The target is a DUF192 domain-containing protein from Chloroflexota: MPEMVQVMVDQKVIANQVIYADTYQLRRQGVLGKEKLETNEGVLLVSSSSTGMSLFHSIHMFGVPFELAVAWLTRNRKIIHTKLAKPGRIYFPPGFFTDTAYILELHPEHYELLQGSTEISWEENGR

The starting binder is a nanobody: EVQLVESGGGLVQPGGSLRLSCAASGFTISSYIMAWFRQAPGKEREGVSGINIAAGKTYYADSVKGRFTISSDNAKNTVYLQMNSLRPEDTAVYYCARIKSEWEGRVLKPKVDYWGKGTLVTVSS

A model of the two together, with the target as the first chain:
């Protein structure tokens, strides 16, 4: 069972079944194989790299038949970019040398909230 | 054997110019993203500029936009960094790097797989 986290904005939980994808296998799987994403579901892609050039860069939406609200985050959990990602497309962060340590993927209804936010927090689910 | 050999570093006054070269061997630069990084004393190595030769795209850190220009000569298998309007803050060892990008699932992960030895640039009166 993958570790699940509760993702919060301004200390309010917005999604409580977010996969903490900190292994190669979990990052490769992501949302692949799902036909839809529920409001409380998501994936937090966690980089194993430490420093230097951007750790995560572009995403693609091949094999994902639904929209995603996507945020690129620094190692300090600050939002550097957001996109409403549509099936079959590729999305780029705003620069090649952006320090992206996390990518958060949530249900599209959260997109406007993410656009208006500067940072994200999360807590491990105890169960 | 892959090698990256930087040259063109030196001492220059503020406002001056230098052109760095990165001669590559053991691979064809047009098949990769090539980049320049720099490391000032006591600081972490940071990206400066990059070039995706096949896509015809160039990239710059905000701190160098408008002053630095990355280019390539594919026939000589060489990447250049033209540095104009140099400032004391540009003082660093400059490294040429080859970037290998791989998709991990749906995420593109760029990594430096080869570093050059570096060339020192000092900007001082």
């Amino acid at each position: 069972m993958p570790e699940m986290v509760q993702v919060m904005v301004d200390q309010k939980v917005i999604a409580n079944q977010v996969i903490y994808a900190d292994t190669y296998q979990l990052r490769r799987q992501g949302v692949l194989g799902k036909e839809k994403l529920e409001t409380n579901e998501g994936v937090l892609l966690v980089s194993s790299s430490s420093t230097g050039m951007s750790l995560f860069h572009s995403i693609h939406m091949f094999g994902v038949p639904f929209e995603l609200a996507v945020a690129w985050l620094t190692r300090n959990r600050k939002i550097i970019h957001t996109k409403l990602a549509k099936p079959g497309r590729i999305y780029f962060p705003p620069g090649f040398f952006t320090d992206t340590a996390y990518i958060l993927e949530l249900h599209p209804e959260h997109y406007e909230l993410l656009q208006g936010s500067t940072e994200i927090s999360w807590e491990e689910n105890g169960r | 054997e892959v090698q990256l050999v930087e040259s063109g570093g030196g001492l220059v006054q503020p406002g001056g110019s230098l052109r760095l070269s990165c001669a590559a061997s053991g691979f064809t630069i047009s098949s990769y993203i090539m980049a320049w990084f720099r490391q000032a004393p006591g600081k972490e190595r940071e990206g400066v500029s990059g070039i995706n030769i096949a896509a015809g795209k160039t990239y710059y850190a905000d701190s160098v936009k408008g002053r630095f220009t990355i280019s390539s000569d594919n026939a000589k298998n060489t990447v250049y960094l033209q540095m104009n309007s140099l400032r004391p803050e540009d003082t660093a060892v400059y490294y040429c790097a080859r970037i290998k990008s791989e998709w991990e699932g749906r995420v593109l992960k760029p990594k430096v797989d080869y570093w050059g030895k570096g060339t020192l640039v000092t900007v001082s009166s």

The site centers on target residues M53 to F62, a loop rich in hydrophobic side chains, serines and histidines. Around it lie a helix bearing Y24, R27 and R28, a strand carrying E105, and the aromatic pair F96 and F97. The nanobody approaches mainly through its CDR3 loop. Residues are numbered sequentially along each chain, not by an antibody scheme. All structures and binding outcomes here are computed, and none has been checked by experiment.

## Serine and tryptophan in CDR3

Problem: What does G105→S/R106→W do to the starting design?

Solution: It is predicted to weaken binding severely. Originally, binder G105 and R106 both hydrogen-bond to target H60, while R106 also rests against L32 and V64 and forms a salt bridge with target E105. Tryptophan cannot supply that charge, but the mutant has no reliable pose, and neither mutation can be blamed alone.

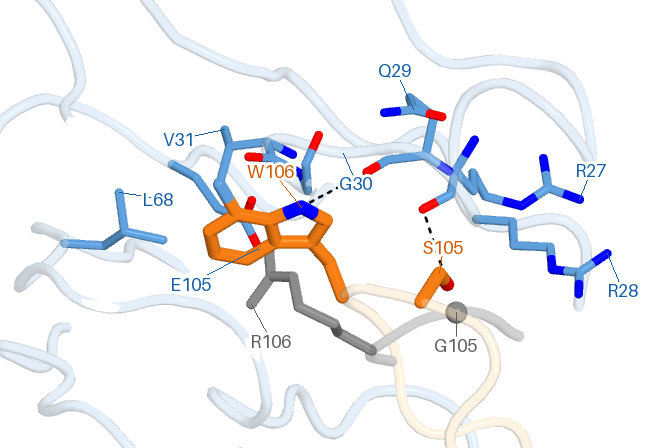
G105→S/R106→W near target R27, L32 and E105, with old side chains gray, new ones orange and target residues blue. The close-ups each come from a single predicted structure, whose polar contacts are dashed; the text goes by what most predictions agree on, which may be fewer bonds.

## Leucine at 99

Problem: Does moving a side-chain branch in CDR3, with I99→L, matter?

Solution: This mutant is predicted to bind more weakly. Isoleucine only grazes target M53 and F96, and leucine only grazes F56. The pose shifts, however, and binder V107 and K109 lose their packing against F56. New contacts, from K109 to target S48 and P110 to F56, apparently do not compensate.

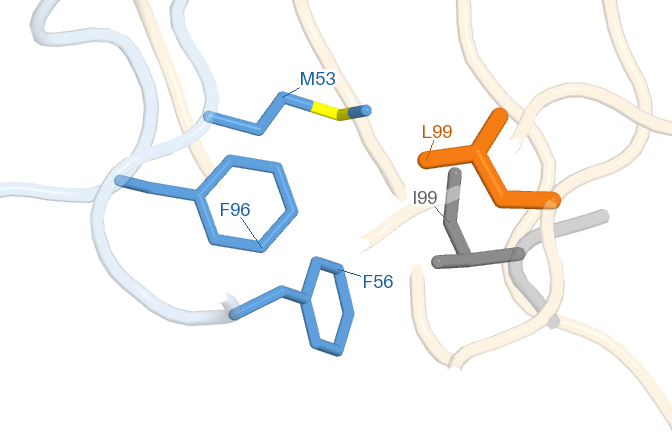
I99→L with target M53, F56 and F96.

## Phenylalanine at 104

Problem: How does the CDR3 mutation E104→F fare?

Solution: It is expected to reduce affinity. The glutamate lies against target Y24 and R27 and pairs with the charge of R27. Phenylalanine removes that charge and adds a bulky ring, though the modelled placement is too uncertain to show which matters.

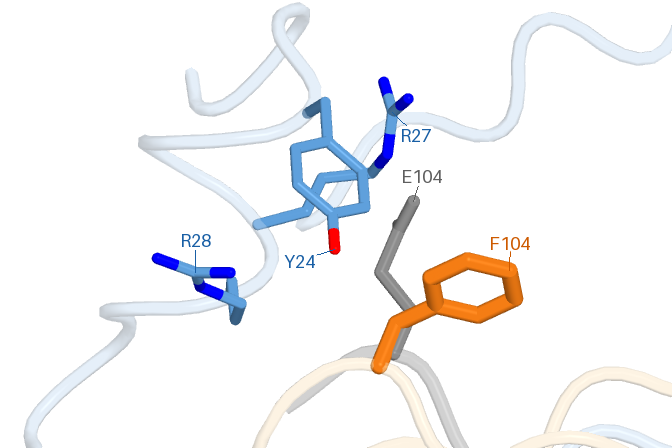
E104→F beside target Y24, R27 and R28.

## Lysine at 106

Problem: What happens with R106→K, which keeps the positive charge?

Solution: The swap is predicted to impair binding, and no dependable pose emerges. Charge alone seems insufficient: arginine's longer reach and flat, hydrogen-bonding tip may let it meet target E105 while lying against L32, H60 and V64.

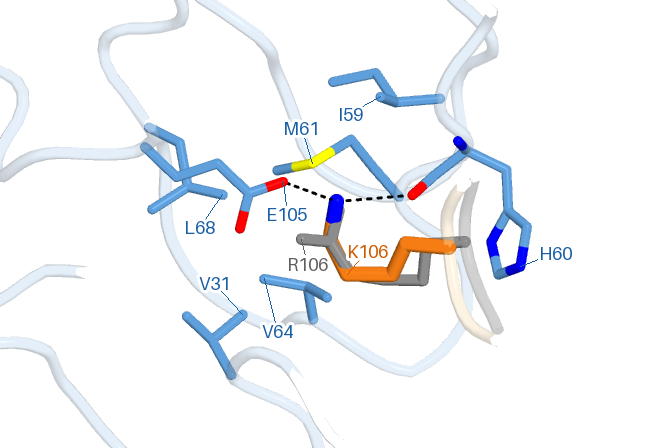
R106→K among target H60, V64 and E105.

## Aspartate at 105

Problem: What is the effect of G105→D?

Solution: Binding is predicted to be far weaker. The glycine hydrogen-bonds to target H60 through its backbone, and the mutant cannot be placed with confidence. Glycine allows bends that other residues resist, so the loop may depend on it.

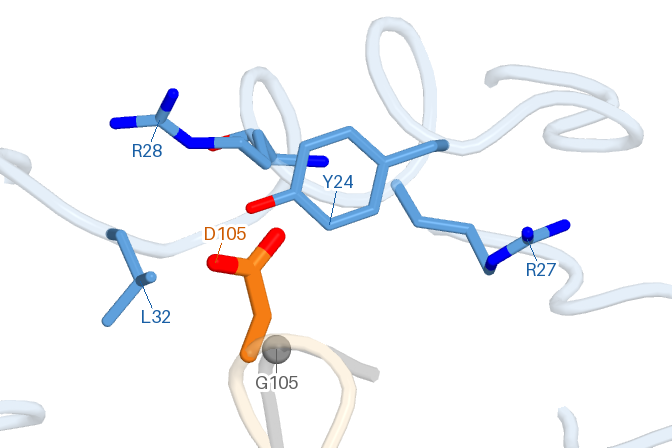
G105→D near target Y24, R27, R28 and L32.

## Changes in two loops

Problem: How does G50→Y/L108→S/K109→Y, spanning CDR2 and CDR3, perform?

Solution: It is expected to reduce affinity sharply. In the working design, G50 just reaches target F97, L108 pairs its backbone with H57 and S58, and K109 leans on F56. Tyrosine at 50 could crowd F97, but with three mutations and no trustworthy structure, the cause stays open.

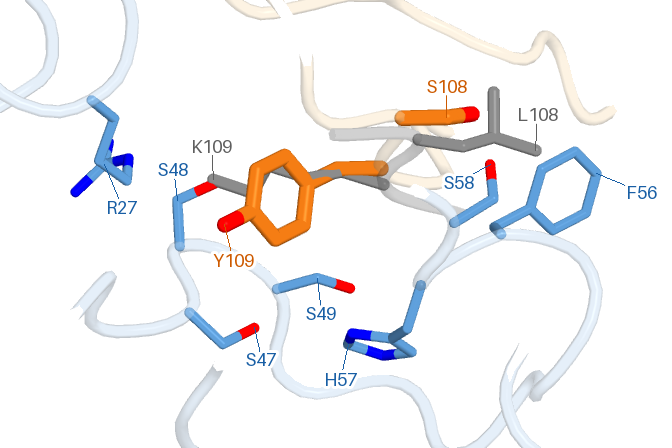
L108→S/K109→Y with target R27, F56, H57 and S58.

## Asparagine at 105

Problem: What does a neutral side chain, G105→N, do here?

Solution: It is predicted to weaken binding, and the pose is again uncertain. The penalty is smaller than with aspartate, suggesting that charge may contribute but that giving up glycine beside target H60 is itself costly.

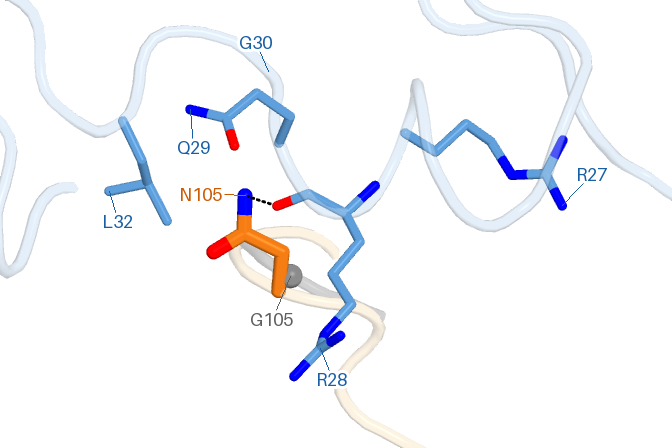
G105→N beside target R27 to G30 and L32.

## Serine at 110

Problem: What follows from replacing a CDR3 proline, P110→S?

Solution: Predicted binding is essentially unchanged, so the starting sequence remains the working design. Proline's packing against target H57 and F96 is lost. Serine, which has the backbone NH that proline lacks, gains a backbone hydrogen bond with target L55, and binder W115 meets M53. These changes seem to cancel.

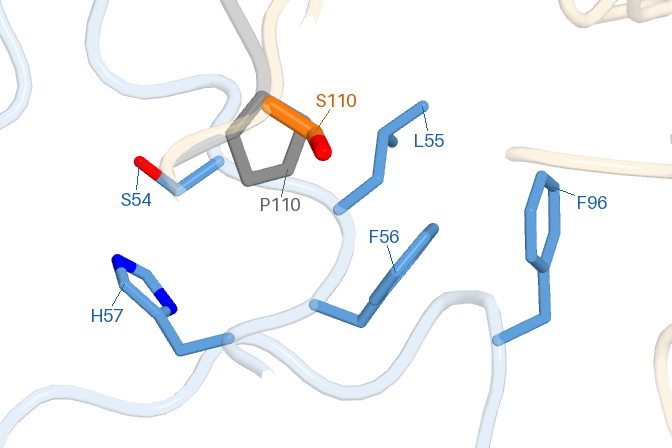
P110→S with target L55, H57 and F96.

## Valine, arginine and tyrosine

Problem: How does E104→V/K109→R/P110→Y compare?

Solution: This mutant is predicted to bind more tightly and becomes the working design. V104 gives up the salt bridge but packs against target Y24, R27 and R28. Y110 makes the backbone bond with L55 while still covering H57 and F96, combining what serine and proline each offered. R109 stays near the like-charged target R27 and loses lysine's contact with F56. Elsewhere, binder W115 gains target M53 and V107 loses I103. Tyrosine is a plausible contributor, but no mutation is isolated.

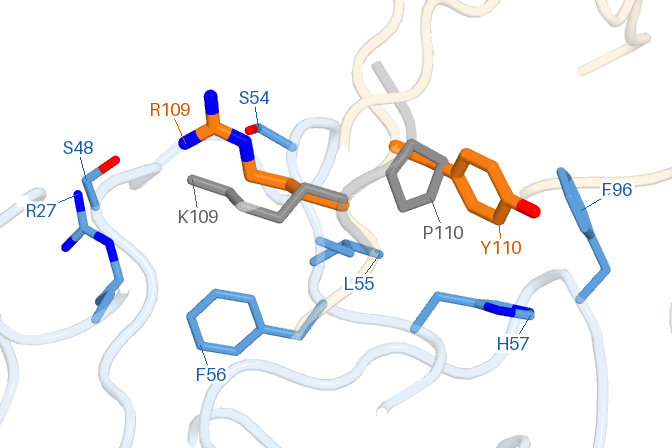
K109→R/P110→Y with target R27, L55, H57 and F96.

## Histidine, isoleucine and glycine

Problem: What does R106→H/R109→I/V112→G do to CDR3?

Solution: It is predicted to impair binding. H106 keeps its bonds to target H60, but no longer reaches L32 or V64 and offers E105 a hydrogen bond in place of a salt bridge. I109 makes only glancing contact. G112 retains a backbone bond with target M53 without valine's packing, and binder F37 and I99 lose their packing against M53 and F96, respectively. The interface looks thinner overall.

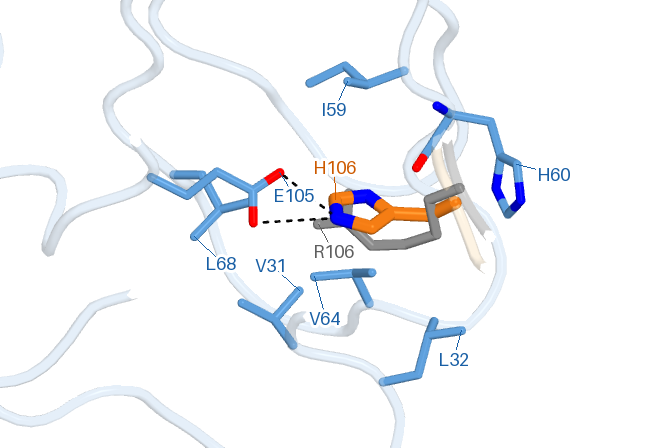
R106→H among target L32, H60, V64 and E105.

## A pair of histidines

Problem: Does R109→H/Y110→H make a difference?

Solution: Affinity is expected to stay about level, and the working design stands. H110 reproduces tyrosine's backbone bond with target L55 and its packing against H57 and F96, while H109 settles against F56. A smaller ring appears able to fill the role at 110.

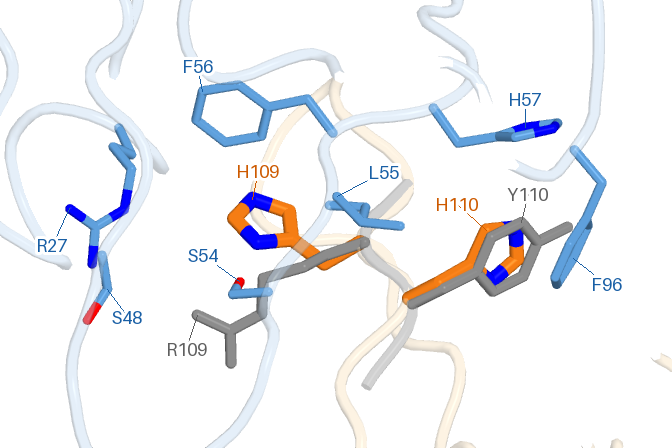
R109→H/Y110→H with target L55, F56, H57 and F96.

## Leucine with threonine

Problem: What comes of I99→L/V107→T in CDR3?

Solution: The pair is predicted to strengthen binding greatly and is carried forward. L99 touches target F96, as isoleucine does in the preceding design. T107 leaves F56 and only brushes L45, S58, I59 and I103. Binder F37 gains packing against target L55, and L108 and R109 gain hydrogen bonds to S58 and S47, respectively. Meanwhile, W103 loses target I59, and L108 loses its H57 backbone bond and S58 packing.

These mixed changes do not readily explain so large a gain. Since I99→L alone was unfavorable earlier, either threonine drives it or leucine's effect depends on its surroundings.

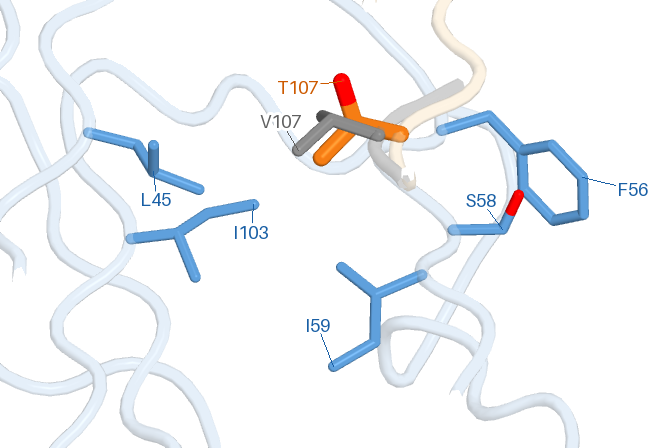
V107→T near target L45, F56, S58, I59 and I103.

## Two rings and a lysine

Problem: How does the working design respond to L99→F/R106→F/L108→K?

Solution: The mutant is predicted to bind far more weakly, with no credible pose. Phenylalanine at 106 cannot form the salt bridge with target E105, which fits the other losses at this position. The changes beside target F96 and S58 may also contribute.

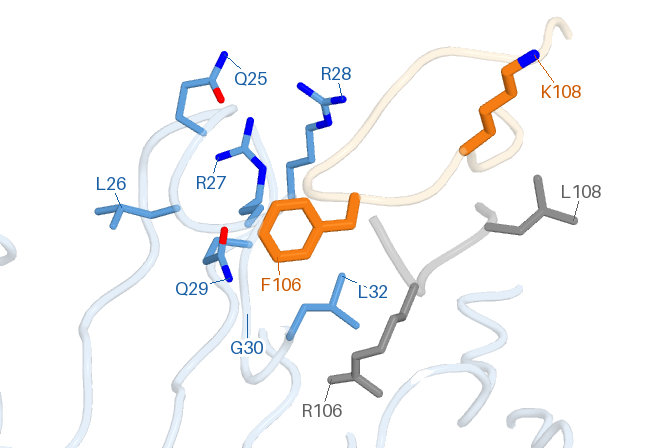
R106→F/L108→K laid onto the earlier design's pose, with target Q25 to G30 and L32.

## Phenylalanine at 108

Problem: What does L108→F do on its own?

Solution: It is expected to enhance affinity and joins the working design. F108 keeps the backbone pairing with target S58, though another hydrogen bond to that residue goes. The ring shows no packing of its own, so the benefit may be indirect: binder L99 now meets target L55, and R109 rests on S54.

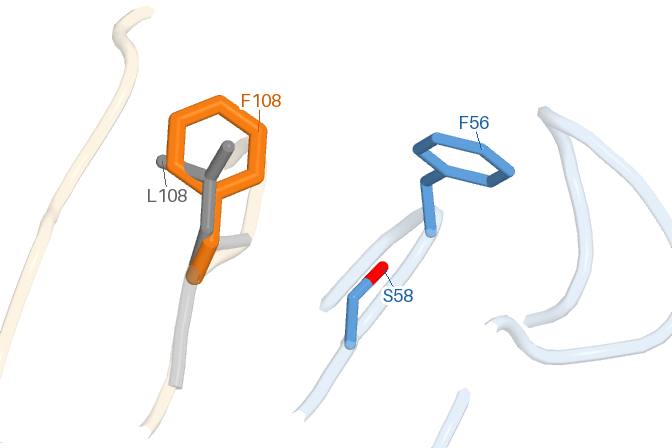
L108→F beside target F56 and S58.

## Glutamate at 105

Problem: How does the binder mutation G105→E fare in this remodelled loop?

Solution: It is predicted to weaken binding. Glycine now only skims target R28 and H60, whereas glutamate packs against R28 and L32 and bonds to H60 through its backbone. The added contacts do not explain the loss, but backbone strain would fit every substitution tried here.

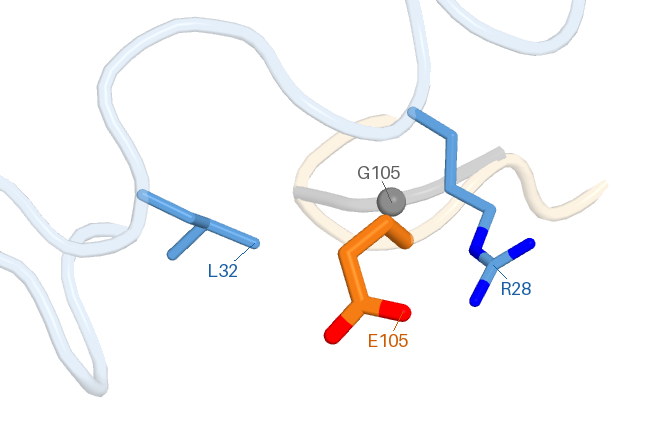
G105→E with target R28 and L32.

## Isoleucine with threonine

Problem: What is the result of L99→I/R109→T?

Solution: Predicted affinity falls steeply. I99 keeps target F96 but loses L55. T109 still lies against S54 and H57 but lacks arginine's hydrogen bonds to S47 and S54. Removing a positive charge near target R27 and gaining a backbone bond from V112 to M53 apparently cannot offset this. Either mutation could dominate.

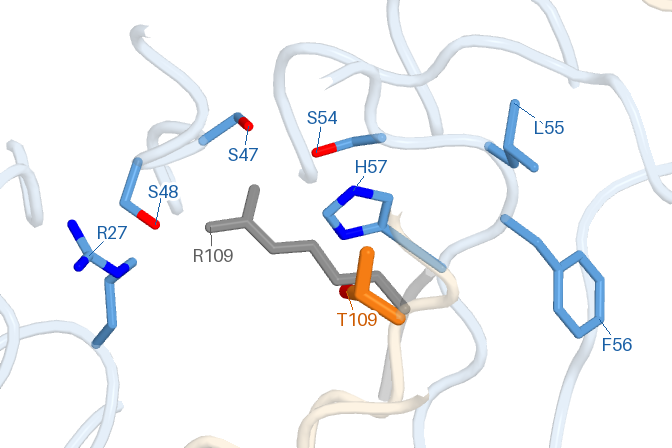
R109→T with target R27, S47, S54 and H57.

## Aspartate at 50

Problem: What does G50→D do in CDR2?

Solution: It is predicted to impair binding severely, leaving the pose unresolved. Glycine sits at the edge of target F97, where aspartate would probably push a charge into a tight, hydrophobic space. Limited room would also fit the earlier mutant containing G50→Y.

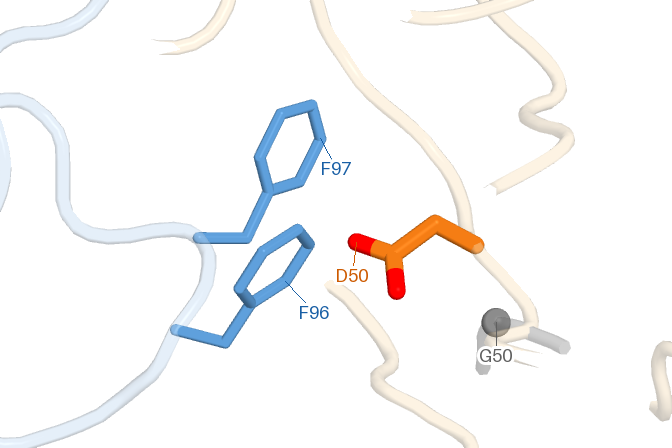
G50→D beside target F96 and F97.

## What this target wants

The best design carries I99→L/E104→V/V107→T/L108→F/K109→R/P110→Y and is predicted to bind far more tightly than the start, with a confidently modelled interface: EVQLVESGGGLVQPGGSLRLSCAASGFTISSYIMAWFRQAPGKEREGVSGINIAAGKTYYADSVKGRFTISSDNAKNTVYLQMNSLRPEDTAVYYCARLKSEWVGRTFRYKVDYWGKGTLVTVSS

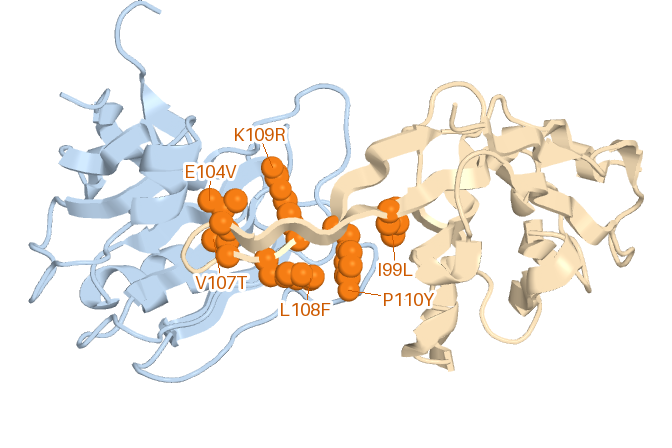
The final complex, with the target pale blue, the binder pale orange and side chains that differ from the start as orange spheres.

The predictions favor a CDR3 that pairs its backbone with the target loop, joining binder positions 106, 108 and 110 to target H60, S58 and L55. Arginine is preferred at 106, where it combines packing with a salt bridge to target E105. Glycine is preferred at binder 105, and phenylalanine over leucine at 108.

Other preferences come from combined mutations and are less certain: a ring at 110 against target F96, arginine at 109 reaching S47 and S54, valine at 104 against the helix, and leucine at 99 together with threonine at 107. Around these, binder I33, A35, F37, R45, Y59 and W115 cover the target's hydrophobic M53, L55, F96 and F97.

The predictions argue against adding side chains at binder 50 or 105, placing phenylalanine at 104, or replacing R106, even with lysine.